The target is a cupin domain-containing protein from Actinomycetes, possibly represented here by a single domain.

Target sequence: MKYYPYGTTPSETPEWFIKALSGTMMDATKIPLWHLDSSVEDFSVPAAFFLEMPPNYTLFKHGHPCQRFEIVIKGSLDLGDGRIAKAGDTFTADPYTLYGPHTAGPEGCTTIEVFSALEGMFRLLYEDENGEMQEADARKNEVPPTYVPLPGDAEVTGGS

Starting minibinder sequence: GPITFPEQAKRVARKAGVDPSFLDDAKTPRELLARLDKFLADGNVPDPELRRRIRRKVYNLLFSFF

In silico complex, binder last:
């Protein structure tokens, strides 16, 4: 059993993962995530990610090609459908399901997200101007052309 | 369809009224961010609030997948 105090992440990143992300946009950031099976050395491994959203941060409507589970552990998150998730609340998204926009409350929002496969974390599904589903892959340095990262320009952190 | 991280970073600079040509020769996203940080640190954008806004928007692209 391994133990991680609040605000900490695994101290070591697997060598295969470092090599696989080398030269990509994900190489340029510290990714605060757990590989949920240390014997799996590829992007099929389930993963958990710690995300700290600053006040009023909005993540646009998007999805992933894998199952996703999320829990709010601090603050609040407006789910964009009339519901506001608070600490202890959980929600899921099926593969290829678009959700959001999600907006962090005035105190910010801290969540843990679990992806059924690490690959699905890096493949972002989004809706273009014509209402058509598109995909951006961070491992190919792809981003949505309509991405607007933040109200108020606060920096998003993953508990770095 | 999607665009590249370098192209979106250049769009952020252009929207802020900054010529993005200092990013043209970056071979990797890591090098692009290093050039951005140097360009801003060298005082090429005199308004400190605009400097912070440009940097934040470009760096936050790295978290668009979560």
């Amino acid at each position: 059993m391994k133990y991680y105090p609040y605000g900490t992440t695994p101290s070591e990143t697997p060598e295969w993962f470092i090599k696989a992300l080398s030269g990509t946009m994900m190489d340029a950031t510290k990714i605060p995530l757990w590989h949920l099976d240390s014997s799996v050395e590829d992007f099929s491994v389930p993963a958990a990610f710690f995300l700290e959203m600053p006040p009023n941060y909005t993540l646009f409507k998007h999805g992933h090609p894998c199952q996703r589970f999320e829990i709010v552990i601090k603050g609040s998150l407006d789910l964009g459908d009339g519901r506001i998730a608070k600490a202890g609340d959980t929600f899921t998204a099926d593969p290829y399901t678009l959700y959001g926009p999600h907006t962090a409350g005035p105190e910010g929002c801290t969540t843990i997200e679990v992806f059924s496969a690490l690959e699905g974390m890096f493949r972002l599904l989004y809706e273009d101007e014509n209402g058509e589903m598109q995909e951006a892959d961070a491992r190919k340095n792809e981003v949505p052309p309509t991405y607007v990262p933040l109200p108020g320009d606060a920096e998003v952190t993953g508990g770095s | 369809g999607p665009i590249t991280f370098p192209e979106q970073a250049k769009r952020v600079a252009r929207k802020a009224g900054v010529d993005p040509s200092f990013l043209d020769d970056a071979k990797t996203p890591r090098e692009l961010l290093a050039r951005l940080d140097k360009f801003l640190a060298d005082g090429n954008v005199p308004d400190p609030e605009l400097r912070r806004r440009i940097r934040r928007k470009v760096y936050n692209l790295l978290f668009s997948f979560f």

All structures and binding changes come from a structure prediction model's assessment of each variant's interface, not from measurement.

Thr4Asn/Phe63Ile/Phe66Tyr reduces predicted binding relative to the starting design, which serves as the reference. In binder helix 3, Ile63 sits closer against target Tyr57 than Phe63 does. The C-terminal Tyr66 keeps target Phe49 and Met121 and adds Met26 and Leu51, while Asn4 stays as peripheral as Thr4. Binder Pro29 loses target Asn141. The tyrosine hydroxyl may suit its nonpolar surroundings poorly, but the contacts offer no clear explanation.

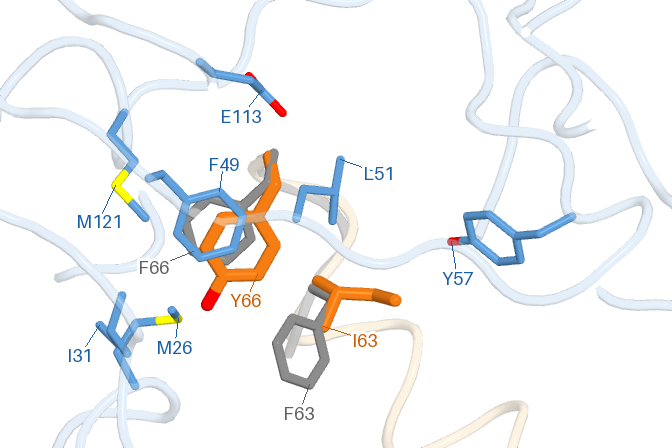
Phe66Tyr and Phe63Ile with target Phe49, Tyr57 and Met121, with old side chains in gray, new ones in orange and target residues in blue. Dashes in these pictures mark polar contacts in a single prediction; only those that persist from model to model count as bonds in the text.

Leu33Phe/Phe65Ala is expected to be a much weaker binder, and the model cannot place it reliably. Leu33, in binder helix 2, only grazes target Ala28. Phe65, near the binder's C-terminus, rests among target Met25, Phe122, Leu124, Ala136, Asp137 and Ala138. A methyl group cannot fill this largely hydrophobic pocket, making Phe65Ala the likelier cause.

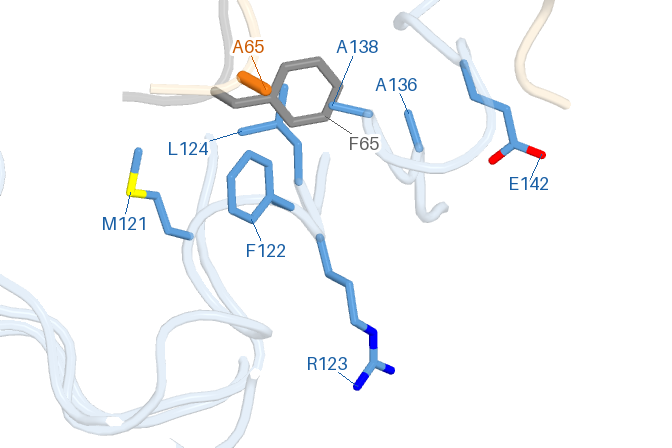
Phe65Ala with target Phe122, Leu124, Ala136 and Ala138.

With Leu61Glu/Leu62Met/Phe66Glu, predicted binding falls sharply and the docking becomes uncertain. In the reference, Leu61 of binder helix 3 touches target Tyr147, Leu62 touches target Met25 and Thr29, and Phe66 meets target Phe49 and Met121. Two of these hydrophobic side chains become carboxylates, which are probably costly to remove from water.

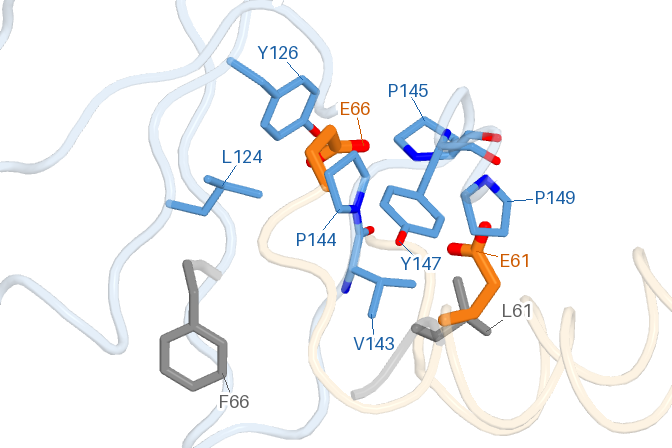
Phe66Glu and Leu61Glu laid onto the reference pose, with target Leu124, Pro144 and Tyr147.

Arg11Trp/Leu62Trp leaves predicted binding essentially unchanged. In binder helix 1, Trp11 trades a faint contact with target Pro145 for packing against Thr146 and Leu150. Trp62 keeps target Thr29 and exchanges Met25 for Met26. Binder Arg56 gains a salt bridge to target Glu155, while binder Gln8 loses its hydrogen bond to target Pro145. Position 62 appears to accept a larger hydrophobic group, but the variant brings no net benefit and the reference stands.

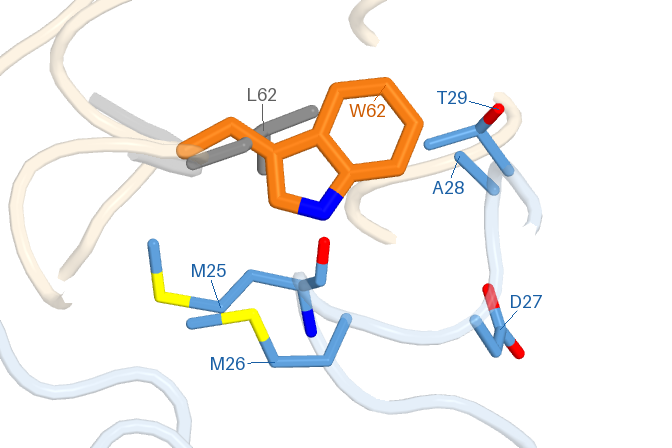
Leu62Trp with target Met25, Met26 and Thr29.

Arg53Gln/Phe66Leu also ranks level with the reference and is not retained. Gln53, in binder helix 3, brushes target Glu155 and Val156, where arginine has no consistent partner. Leu66 holds target Phe49 but gives up Met121. This suggests that a nonpolar side chain can serve at position 66 without being aromatic.

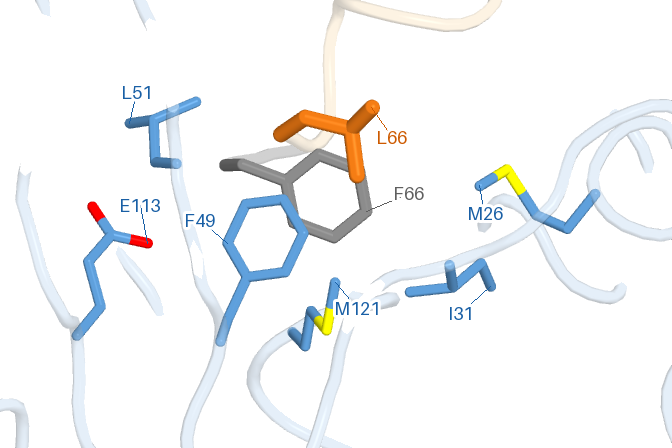
Phe66Leu with target Phe49 and Met121.

Phe65Tyr/Phe66Arg comes out far behind in the prediction. Tyr65 retains only target Leu124 and Ala138 from the phenylalanine pocket. Arg66 stays against target Phe49 and forms a backbone hydrogen bond to His62, but loses Met121. An added hydroxyl and a positive charge both plausibly disturb this hydrophobic region, and their effects cannot be separated.

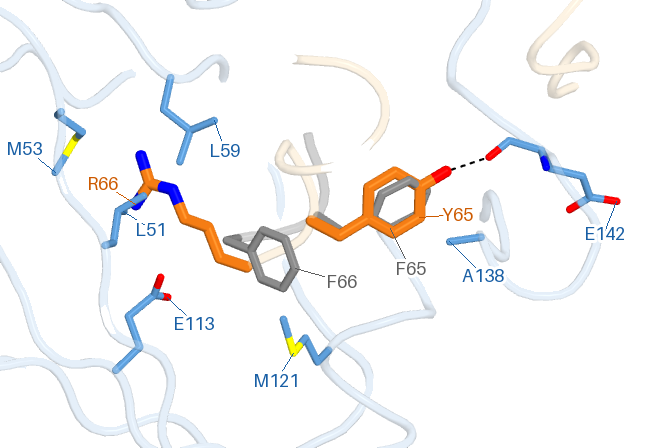
Phe65Tyr and Phe66Arg with target Leu51, Met121 and Ala138.

Arg56Glu/Phe65Glu is computed to be strongly unfavorable, with no dependable binding mode. Arg56, in binder helix 3, has no persistent contact in the reference, although reversing its charge could matter near the target's acidic tail. The more obvious liability is a carboxylate replacing the ring that lies against target Met25, Phe122 and Leu124.

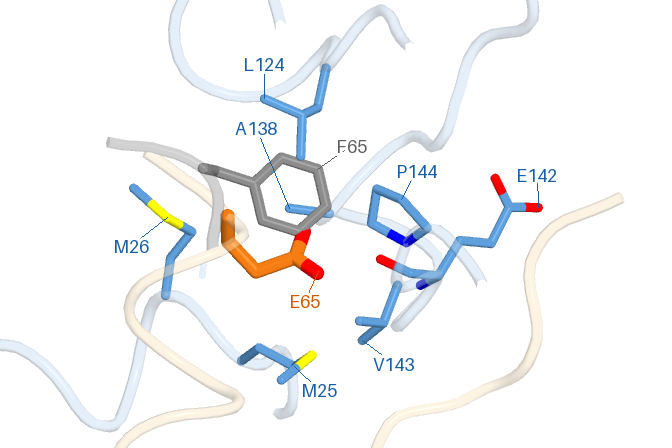
Phe65Glu with target Met25, Leu124 and Ala138.

Pro6Phe/Arg11Val/Ala34Lys improves predicted binding and becomes the reference. In binder helix 1, Phe6 lies against target Asn141, where proline has no regular contact, and Val11 drops the arginine's marginal contact with target Pro145. Position 34, in helix 2, remains off the interface. Binder Gly1 gains a backbone hydrogen bond to target Tyr126. The N-terminal segment may be better seated, but no single substitution can be credited.

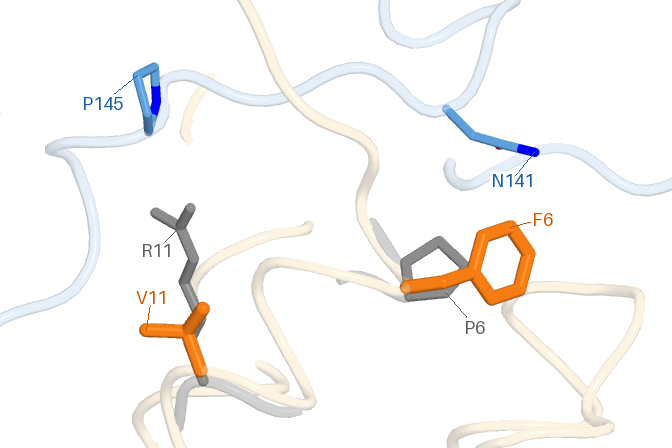
Pro6Phe and Arg11Val with target Asn141 and Pro145.

Lys10Arg/Arg35Ala/Asn60Val makes no appreciable difference to predicted binding, so the reference is kept. Binder positions 10 and 35 stay clear of the target before and after. Val60, in helix 3, gains contacts with target Tyr57 and Tyr147 that asparagine lacks, showing that extra hydrophobic contact need not raise a variant's rank.

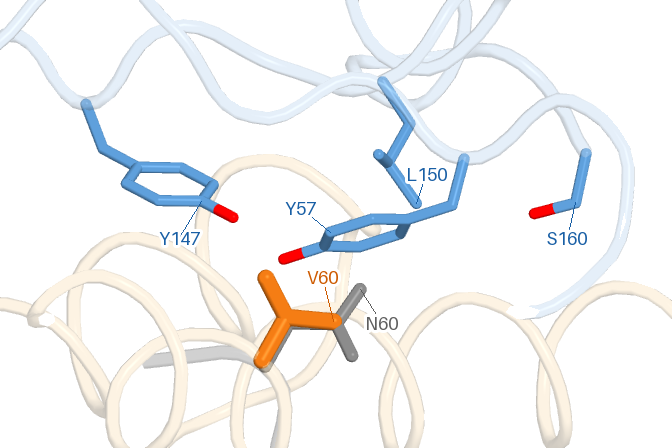
Asn60Val with target Tyr57 and Tyr147.

For Thr4His/Leu62Asn, predicted binding is greatly reduced. His4, in the binder's N-terminal loop, moves against target Asn141, while binder Phe6 loses that contact and binder Gln8 loses its hydrogen bond to target Pro144. Asn62 hydrogen-bonds to target Thr29 and the Met25 backbone, replacing the leucine's nonpolar fit against Met25, Ala28 and Thr29. The new bonds may not repay the cost of burying an amide.

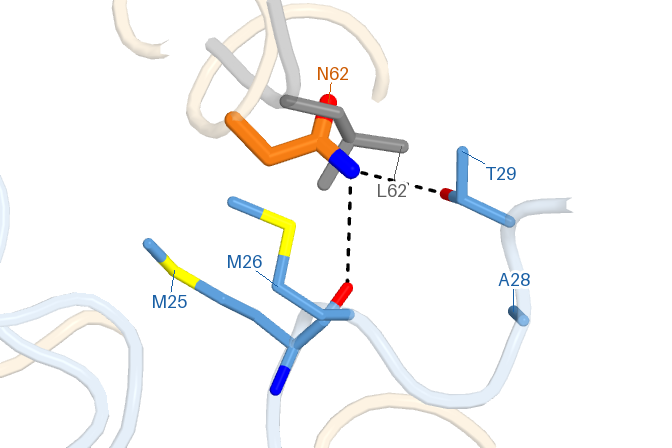
Leu62Asn with target Met25, Ala28 and Thr29.

Ile3Tyr/Arg30Tyr/Arg56Gln ranks far lower than the reference. Tyr3 preserves the isoleucine's backbone hydrogen bond to target Val143 and its contact with Pro145, and position 56 remains unengaged. The clearest change is in binder helix 2, where Tyr30 loses the arginine's salt bridge and hydrogen bond to target Asp27. Removing that charge pairing probably contributes to the decline.

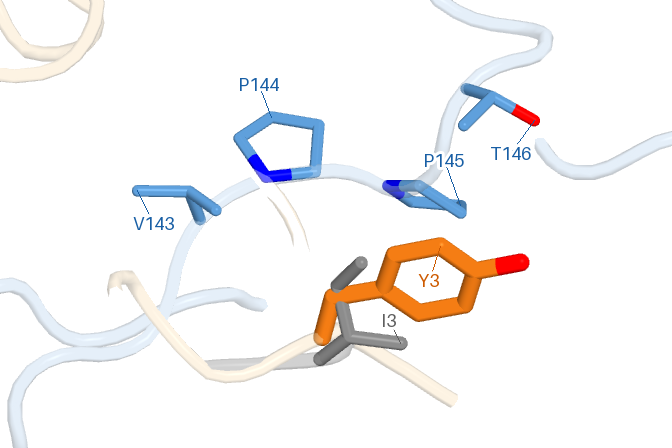
Ile3Tyr with target Val143 and Pro145.

Phe5Gln/Gln8Val/Pro29Phe is expected to bind much more weakly, and its position on the target is unresolved. In the reference, binder Phe5 contacts target Met25 and forms a backbone hydrogen bond with Asn141. Binder Gln8 hydrogen-bonds to the backbone of target Pro144 and Pro145, which a valine side chain cannot do. Binder Pro29 fits against target Thr24, Met25 and Asn141, where a phenyl ring may be too bulky. Any of these changes could be responsible.

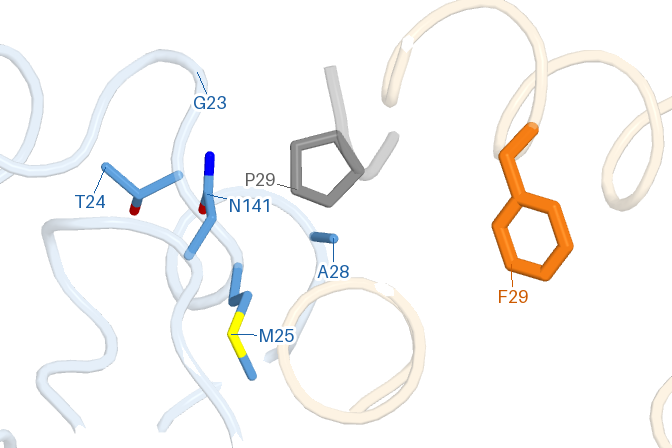
Pro29Phe laid onto the reference pose, with target Thr24, Met25 and Asn141.

Phe6Tyr/Phe65Val comes out behind in the prediction. Tyr6 has a looser contact with target Asn141 than Phe6, and Val65 reaches only Leu124 and Ala138 in the target pocket. Valine keeps the hydrophobic character but probably leaves space unfilled. A new hydrogen bond from binder Arg56 to target Ala154 does not make up the difference.

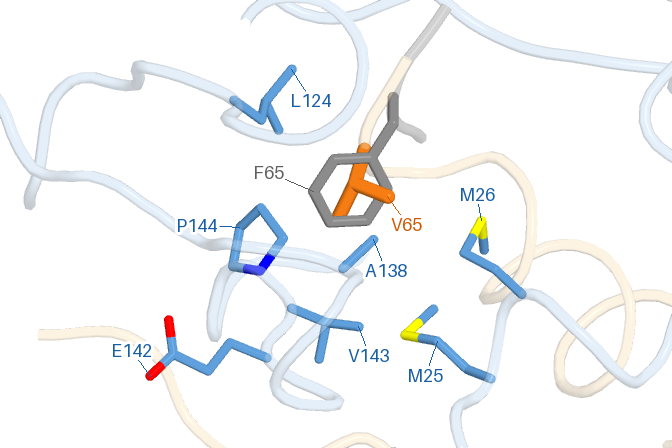
Phe65Val with target Met25, Leu124 and Ala138.

Gln8Trp/Leu62Tyr/Phe65Met is computed to be unfavorable, and the binder shifts on the target. Trp8 contacts target Val143 and Tyr147 but lacks the glutamine's hydrogen bonds. Tyr62 moves toward target Met26, Ile31, Met121, Phe122 and Ala138, taking over part of the Phe65 site. Met65 keeps target Leu124 and turns toward Pro144 and Tyr147. The rearranged hydrophobic groups apparently fit less well than the originals.

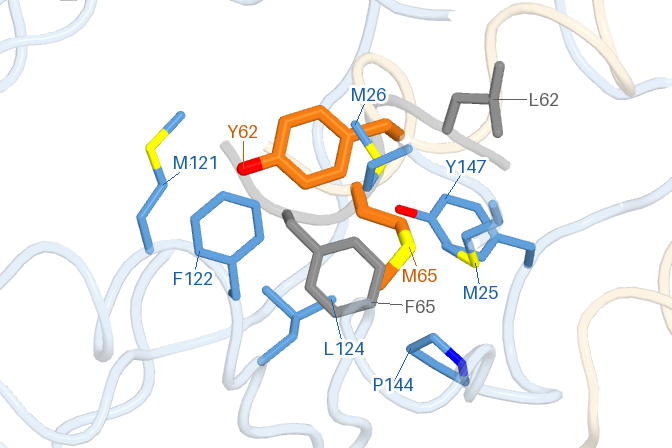
Phe65Met and Leu62Tyr with target Met121, Phe122, Leu124 and Tyr147.

Pro2Asn/Leu62Lys lowers predicted binding substantially. Near the binder's N-terminus, Asn2 gives up the proline's contact with target Ala136 and hydrogen-bonds to Glu142 and the Glu135 backbone. Lys62 stays beside target Met25 and hydrogen-bonds to Thr29, while binder Arg30 loses its hydrogen bond and packing with target Asp27. As with Asn62, polarity at this position is a plausible cause despite the added bonds.

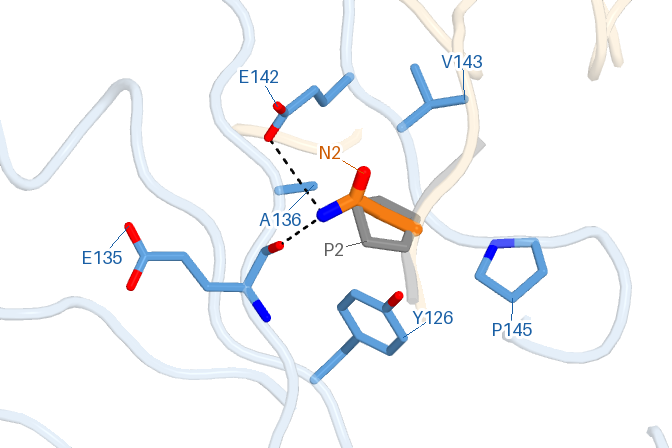
Pro2Asn with target Glu135, Ala136 and Glu142.

Lys15Tyr/Leu62Asp/Phe65Ser ranks far lower, and the model settles on no trustworthy complex. Lys15, in binder helix 1, lies outside the interface. Binder Leu62 and Phe65 both cover target Met25, so replacing them with small charged and polar groups likely removes much of the hydrophobic center of the interface.

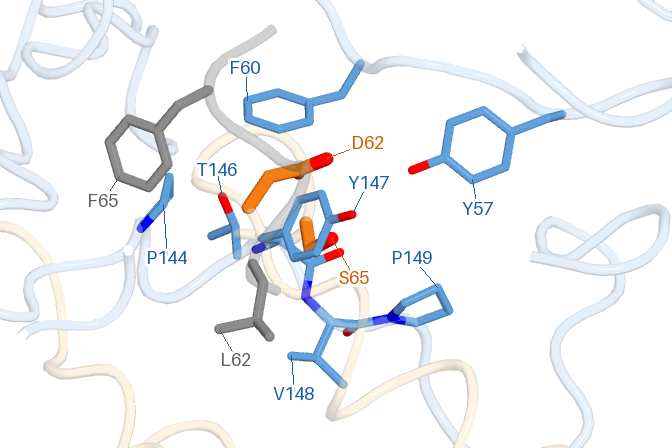
Phe65Ser and Leu62Asp laid onto the reference pose, with target Tyr57, Phe60 and Tyr147.

Arg35Ala/Ser64Met is expected to be a stronger binder and becomes the reference. Just past binder helix 3, Ser64 contacts target Tyr147, whereas the longer, nonpolar Met64 reaches target Phe60, Pro144, Leu150 and Pro151. Binder Phe6 no longer touches target Asn141. Ala35 makes no contact and also occurs in an earlier neutral variant, so Met64 is the likelier source of the gain, although it is not tested alone.

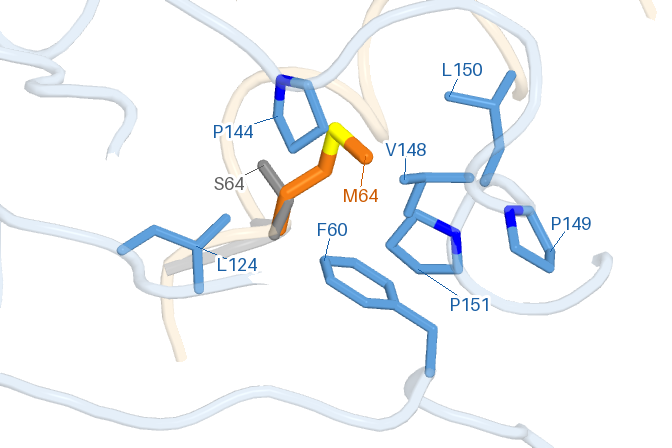
Ser64Met with target Phe60, Pro144, Leu150 and Pro151.

The best design overall carries Pro6Phe/Arg11Val/Ala34Lys/Arg35Ala/Ser64Met. It ranks far above the starting design, and its interface is predicted with confidence.

Final minibinder sequence: GPITFFEQAKVVARKAGVDPSFLDDAKTPRELLKALDKFLADGNVPDPELRRRIRRKVYNLLFMFF

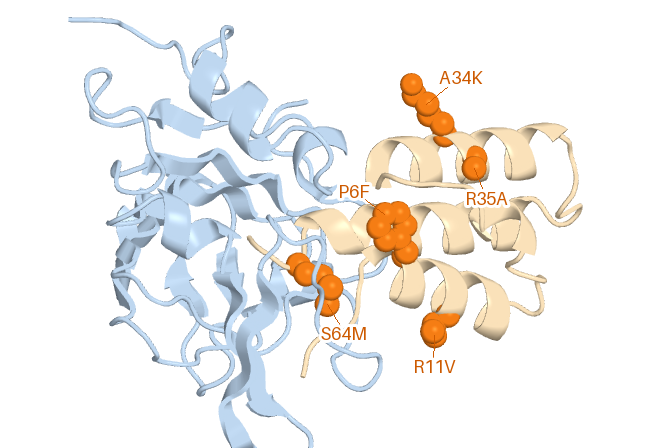
The final complex, with the target in pale blue, the binder in pale orange and side chains that differ from the start as orange spheres.

Against this target, the predictions favor a hydrophobic cluster at the binder's C-terminal end. Phenylalanine is preferred at position 65, in the pocket lined by target Met25, Phe122, Leu124 and Ala138; every variant replacing it ranks lower, though each carries other substitutions. Position 62 suits leucine or tryptophan near target Thr29, and position 66 suits phenylalanine or leucine against target Phe49. A long nonpolar side chain at position 64 appears to extend the cluster toward target Phe60 and Leu150.

Around this cluster, the predictions support keeping binder Arg30 paired with target Asp27, binder Gln8 bonded to the backbone of target Pro144, and binder Phe5 and Pro29 against target Met25. The backbone hydrogen bonds from binder positions 3 and 5 to target Val143 and Asn141 also persist in the best design. The changes to avoid are smaller side chains at position 65 and polar or charged groups at positions 62, 65 and 66, even when they offer new hydrogen bonds.